Biochemist: The target is Gamma-glutamylcyclotransferase AIG2-like domain-containing protein, or possibly one domain of it: MSKTIVAVYGTLLSGLHNHTLLEMHPDEVKFLGKGLADFYAIMYSAGGFPILSFVEPEYRPVVELYEVGEKTLKLLDQLEGYPGWYDRQERNFIGQTGEKIRAFIYFQNHAQDLDVVPLGDWRKYREGGNR

The starting antibody Fv, with its heavy (HC) and light (LC) chains each numbered sequentially, is: VH: EVQLVQSGAEVKKPGASVKVSCKASGYNFTDYFMYWVRQAPGQGLEWIGEIYNDIDYTNFNEKFKSRATLTVDTSTSTAYLELSSLRSEDTAVYYCAREPRPAYWGQGTLVTVSS VL: DIQMTQSPSSLSASVGDRVTITCKASQNINNALAWFQQKPGKAPKGLIRSASRLASGVPSRFSGSGSGTDFTLTISSLQPEDFATYYCQQYYTLYPTFGQGTKVEIK

This is the structural model for those sequences.
Amino acid sequence: MSKTIVAVYGTLLSGLHNHTLLEMHPDEVKFLGKGLADFYAIMYSAGGFPILSFVEPEYRPVVELYEVGEKTLKLLDQLEGYPGWYDRQERNFIGQTGEKIRAFIYFQNHAQDLDVVPLGDWRKYREGGNR
Amino acid sequence: EVQLVQSGAEVKKPGASVKVSCKASGYNFTDYFMYWVRQAPGQGLEWIGEIYNDIDYTNFNEKFKSRATLTVDTSTSTAYLELSSLRSEDTAVYYCAREPRPAYWGQGTLVTVSS
Amino acid sequence: DIQMTQSPSSLSASVGDRVTITCKASQNINNALAWFQQKPGKAPKGLIRSASRLASGVPSRFSGSGSGTDFTLTISSLQPEDFATYYCQQYYTLYPTFGQGTKVEIK
């Protein structure tokens, strides 16, 4: 009954290694499509995973939006180390047809002196974007 | 070598429409927003609206919302601004510009609206 | 709408002078502020984003500072090519607005 929408931008993206957490309880998970943040943030690379930070507005992060149930949200919180490592905050996103969607997004504002992920797009950064 | 190359100057009568093109090169066209900004002679900059090429998203300054249309052709990496029901106050140089800020800008397209 | 107010509207300066332009927002915009340079007959050119981050290829004599409502563009040693009109722009909201411009002229 209770549903939560989450926006993912890193290792949880479809086709990436941690995406399986979104597949463990498929009866409570619905893919809502690709989305765009209705806000500016900065994305850093920590090598194997990204860190989203609200400290400096650079890009509108590109995300995937998922409706999730309580079991899945708990798995995501464990992966992200919420509330200790990452925090999560409800923000506005723009869905594929221009609709506004409120979703939780994980972030950490303490990162510094890391490489900036261009465009706020982790998948393209990992692929070495040839442009 | 990001480049935005706009269509040439236009002379229009009041009540007509104009369509300005902006051809992009030197980057992945669908990764970025395209902004449209205008500047009337001797005046400052006025934001018209934006389009995001990867999803079906447009956003407009309320002043232009009823008269402006933004489109893209991803096969040619070209963005378009169409402004209808032209008035003499619409005489301006129209610019396209790319995110992130500071953006790369096109060279401008002068649109003159005169009787 | 967030109103952006620049000061001064114009100034006269000599080559080598330190030039300071201010921009004030009608509400808190954090550091979501860009600066542009425009020469007569030319498109604007981006100088600074996020209040203080120089765009690629912009000379280090340009710097930006501030957060919240009060922002400053500084040219540490004015060069002949720096005579232009300068604009600030907020992008804190998805409805960006520009300052009215500051013209920097030869003294």

Structural biologist: Every structure and binding outcome here comes from prediction rather than measurement.

Biochemist: The first trial is HC F33I, in CDR-H1, where the phenylalanine rests against target L36 and R60. Tell me what it does to predicted affinity.

Structural biologist: Raises it, so this variant becomes the incumbent. The isoleucine only grazes those residues, while HC Y57 gains contact with target L36, and LC S50 with target P57. HC Y35 loses its hydrogen bonds to target Y40 and R60. A smaller side chain may let the surrounding loops settle better, though these mixed changes give no clear explanation.

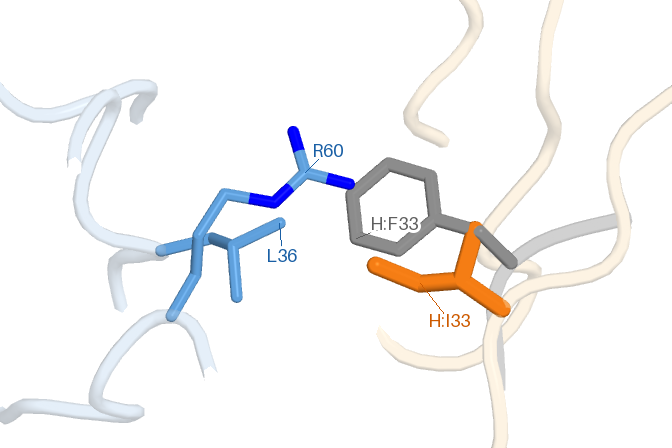
HC F33I is shown with target L36 and R60, with the old side chain gray, the new one orange and target residues blue, as in all the close-ups. In every panel, a dashed line is a polar contact in that particular model; some don't hold up in repeat predictions, and the text doesn't count them.

Biochemist: In CDR-H2, HC D54 forms a salt bridge with target K34. Tag the predicted binding of HC D54K as better, worse or a tie.

Structural biologist: Better, and it carries forward. The lysine pairs with target D121 instead. Charges of both signs lie within reach, and the longer, positive side chain apparently finds the more favorable partner.

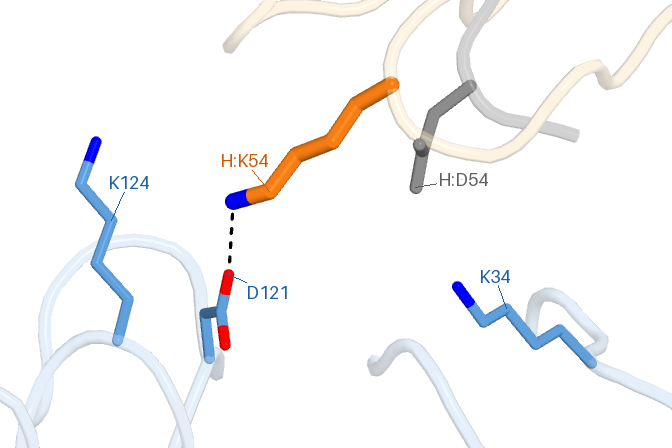
HC D54K is shown with target K34, D121 and K124.

Biochemist: HC D31, in CDR-H1, makes a salt bridge with target K124, on a helix. Would HC D31Y be expected to lose grip on the target?

Structural biologist: Yes, its predicted grip loosens sharply, and the incumbent stays. The complex can't be modelled reliably, so I have no new contacts to describe. Tyrosine removes the negative charge facing K124 and adds a bulky ring, and either could be responsible.

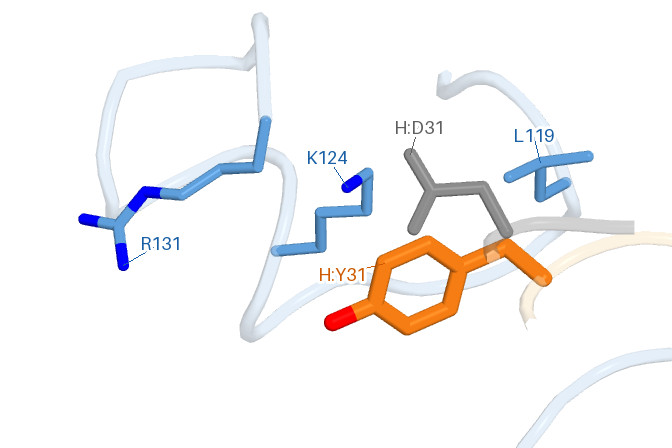
HC D31Y is shown with target L119, K124 and R131.

Biochemist: LC Y95, in CDR-L3, has no consistent contact with the target. What does LC Y95H do to predicted affinity?

Structural biologist: Leaves it about unchanged, so we keep tyrosine. Histidine finds no lasting partner either, although neighboring LC L94 gains contact with target R60. Swapping rings that hardly engage the target probably changes little.

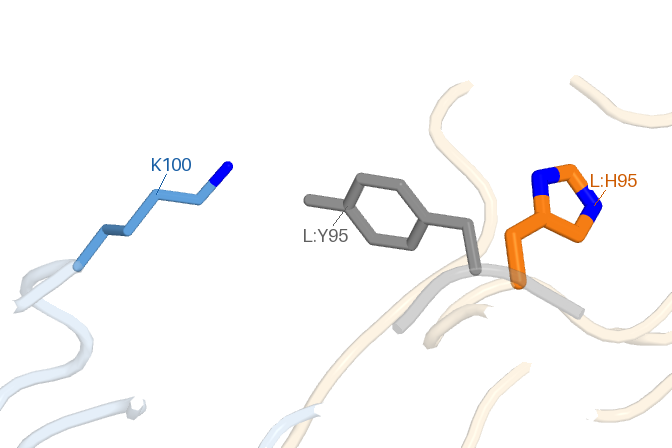
LC Y95H is shown with target K100.

Biochemist: HC T58, in CDR-H2, hydrogen-bonds through its backbone to the backbone of target Q96. Is HC T58R predicted to be better, worse or a tie?

Structural biologist: Better, and it becomes the incumbent. The backbone pairing now extends to target G98 as well as Q96, and HC Y57 gains contact with target G95. The arginine shows no salt bridge, so I infer that it helps this stretch of the loop lie against the target's backbone. A side chain can matter even when the main chain makes the bonds.

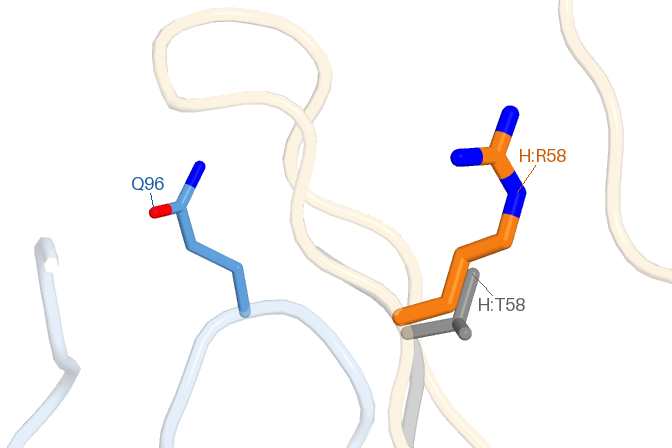
HC T58R is shown with target Q96.

Biochemist: LC S50, in CDR-L2, sits against target P57. Would LC S50K have a weaker grip in the prediction?

Structural biologist: Yes, its modelled grip loosens, so serine stays. The lysine forms salt bridges with target E56 and E58 and lies against E58. But LC A32 loses contact with target P57, and HC P100 with target L119. The longer side chain may shift the fit enough that the lost nonpolar contacts outweigh the exposed charge pairs.

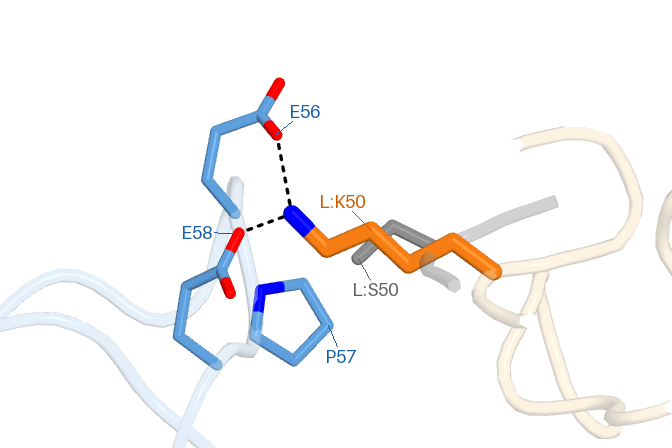
LC S50K is shown with target E56, P57 and E58.

Biochemist: HC Y32, in CDR-H1, leans on target L119. Tell me how HC Y32F affects computed affinity.

Structural biologist: It hardly moves, and the incumbent keeps its tyrosine. Phenylalanine meets L119 too, which suggests that the ring supplies the contact and the hydroxyl is dispensable.

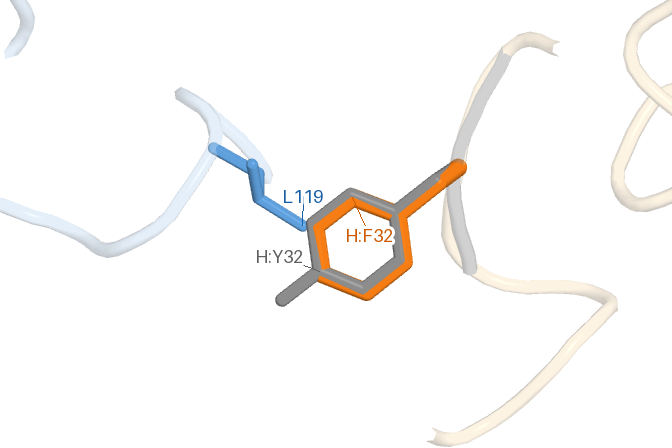
HC Y32F is shown with target L119.

Biochemist: LC R49 is a framework residue with a salt bridge to target E58. How would you tag the prediction for LC R49H: better, worse or tie?

Structural biologist: Worse, so arginine remains. Histidine only brushes E58, and LC A32 loses target P57. HC R101 gains packing against target Y40, and LC S50 a hydrogen bond to the P57 backbone, but these apparently don't compensate. Histidine is shorter and mostly uncharged at neutral pH, which likely makes it a poor partner for the glutamate.

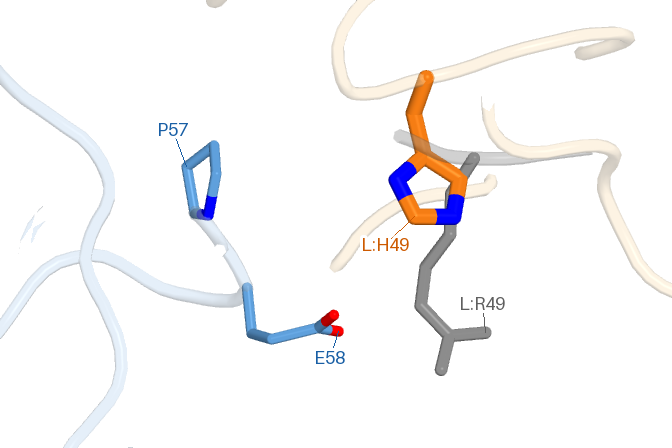
LC R49H is shown with target P57 and E58.

Biochemist: HC E99, in CDR-H3, both lies against target Y40 and hydrogen-bonds to it. If HC E99I were made, would its predicted hold weaken?

Structural biologist: Yes, by a large margin, and it is discarded. No trustworthy binding arrangement emerges. Isoleucine's side chain can't hydrogen-bond to Y40, so losing that polar anchor is a plausible cause. Its branched shape might also disturb the loop.

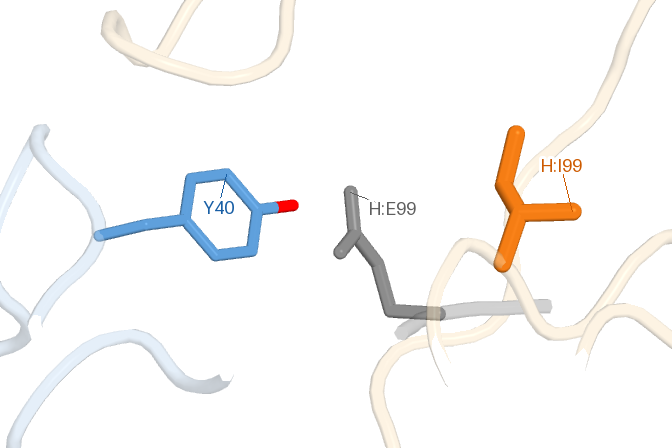
HC E99I is shown with target Y40.

Biochemist: HC D56, in CDR-H2, makes only glancing contact with target Q96. What does HC D56T do to expected affinity?

Structural biologist: Leaves it much the same, so aspartate stays. The threonine touches target T97 and forms backbone hydrogen bonds with target Q96 and G98. HC I55 now rests against target I94 and Q96, but loses target V62 and its backbone hydrogen bond to Q96. HC I33 also loses target L36, while HC E99 gains a salt bridge to target R60. It looks like a rearrangement whose gains and losses cancel.

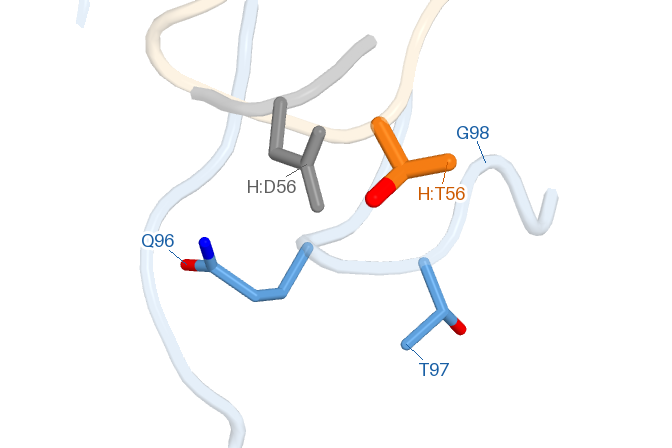
HC D56T is shown with target Q96, T97 and G98, with the old binder laid onto the new pose.

Biochemist: HC P100, in CDR-H3, contacts target L119. Is HC P100G better, worse or tied in the prediction?

Structural biologist: Worse, and we retain proline. Glycine makes no stable contact with the target. HC R101 gives up its hydrogen bond to target Y40 and pairs with target E58, while LC R49 loses its own bridge to E58 and LC A32 loses target P57. Proline probably provides both a nonpolar surface and the stiffness that keeps its neighbor pointed at Y40.

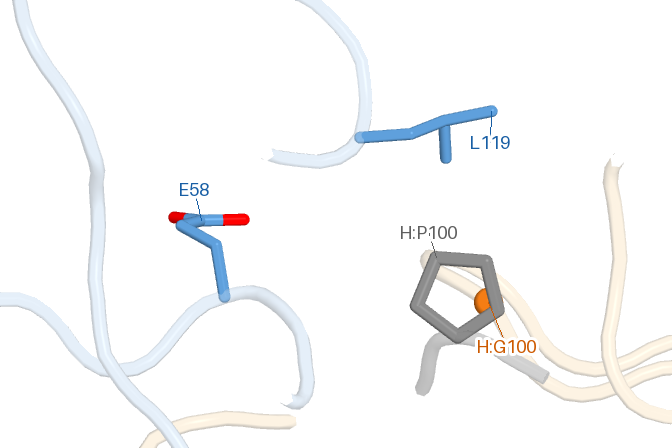
HC P100G is shown with target E58 and L119.

Biochemist: HC N59, in CDR-H2, lies against target I94 and G98. Would HC N59D be expected to lose grip?

Structural biologist: Yes, the predicted loss is severe, and the incumbent stands. The binder can't be placed with confidence, so the reason is tentative. Aspartate is nearly the same size as asparagine, which points to chemistry: a negative charge may be costly to strip of water against this nonpolar patch.

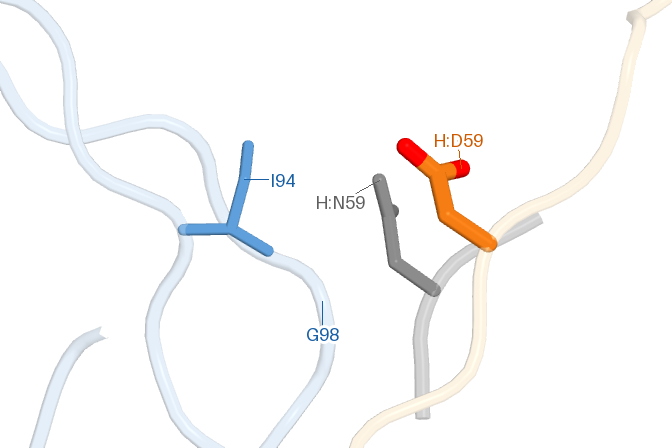
HC N59D is shown with target I94 and G98.

Biochemist: HC Y57, in the same loop, spreads across target L36, I94, G95 and Q96. Tell me what HC Y57V does to modelled affinity.

Structural biologist: Leaves it roughly level, and tyrosine stays. Valine still reaches L36, I94 and Q96, and HC I55 gains contact with L36, perhaps making up for the missing ring. However, HC R58 loses its backbone bonds to target Q96 and G98. The contacts don't fully explain the tie, but it cautions against treating those bonds as essential.

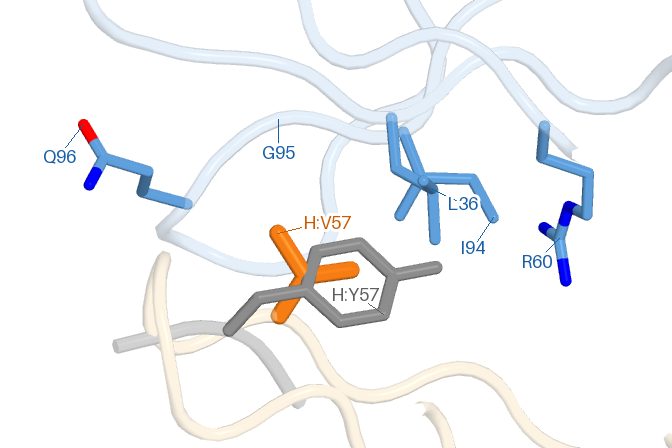
HC Y57V is shown with target L36, R60, I94, G95 and Q96.

Biochemist: This trial combines two mutations, LC A55Q/L94A. LC A55, in CDR-L2, has no persistent target contact, while LC L94, in CDR-L3, touches target I94 in the incumbent. Is the pair predicted to be better, worse or a tie?

Structural biologist: Better, and both carry forward. LC Q55 still doesn't engage the target. LC A94 nestles against target D38 and forms a backbone-to-backbone hydrogen bond with it, and HC R101 gains packing against target Y40. A smaller side chain may let CDR-L3 approach more closely, but neither mutation is tested alone, so neither can take the credit.

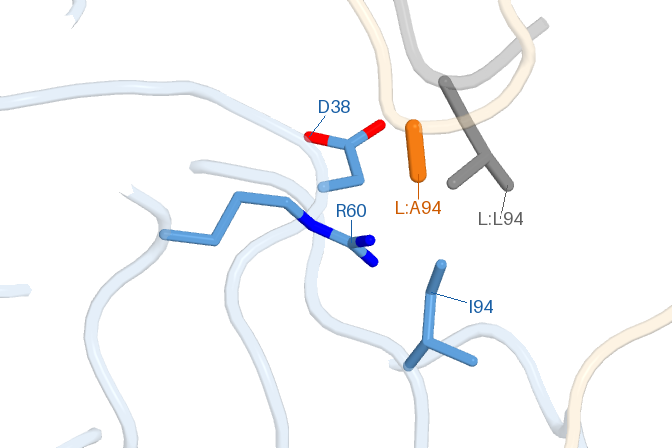
LC L94A is shown with target D38, R60 and I94.

Biochemist: LC A32, in CDR-L1, touches target P57. If LC A32L were made, would its predicted grip loosen?

Structural biologist: No, it stays about the same, and alanine is kept. Leucine also touches P57, but LC N31, S50 and Y91 all lose contact with that proline. The larger side chain seems to replace its neighbors' contribution without adding to it.

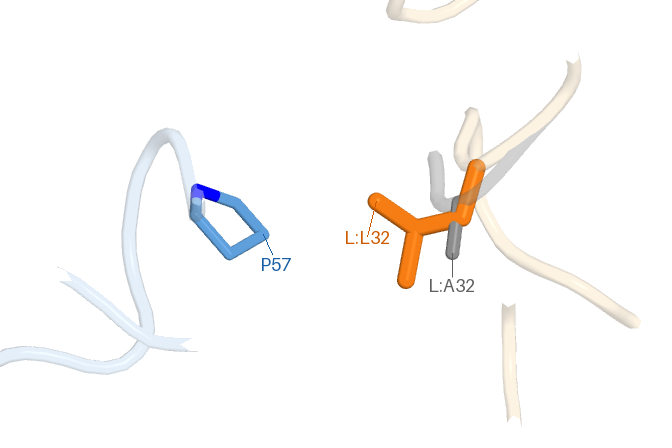
LC A32L is shown with target P57.

Biochemist: Which design comes out best overall?

Structural biologist: The one carrying HC F33I/D54K/T58R and LC A55Q/L94A. It is predicted to bind far better than the start, with a confidently modelled interface. Its sequence is: VH: EVQLVQSGAEVKKPGASVKVSCKASGYNFTDYIMYWVRQAPGQGLEWIGEIYNKIDYRNFNEKFKSRATLTVDTSTSTAYLELSSLRSEDTAVYYCAREPRPAYWGQGTLVTVSS VL: DIQMTQSPSSLSASVGDRVTITCKASQNINNALAWFQQKPGKAPKGLIRSASRLQSGVPSRFSGSGSGTDFTLTISSLQPEDFATYYCQQYYTAYPTFGQGTKVEIK

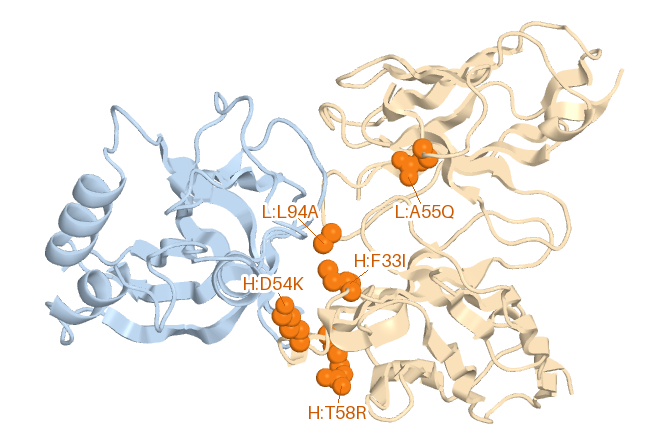
The whole final complex is shown with the target pale blue, the binder pale orange and the side chains that differ from the start as orange spheres.

Biochemist: What does this target want from a binder?

Structural biologist: The predictions favor nonpolar contacts framed by well-placed charges. Around target L36, V62 and I94, that means HC I33 in preference to phenylalanine, alongside HC Y52, I55 and a tyrosine or valine at HC 57. They favor neutral asparagine at HC 59 and arginine at HC 58, whose backbone pairs with target Q96 and G98. Target L119 is served by either aromatic ring tried at HC 32 and by HC P100.

Target Y40 is held by HC E99 and R101, with LC Y91 beside it. The favored charge pairs are HC D31 with target K124, HC K54 with target D121, and LC R49 with target E58. HC E50 with target R60 and LC R53 with target E56 persist too, though they are untested. Small residues at LC 32 and 50 suffice around target P57, and alanine at LC 94 fits against target D38, with support only in combination with LC Q55.

The predictions argue most strongly against tyrosine at HC 31, isoleucine at HC 99 and aspartate at HC 59. They also disfavor glycine at HC 100, histidine at LC 49, and lysine at LC 50, where new salt bridges come at the expense of packing elsewhere.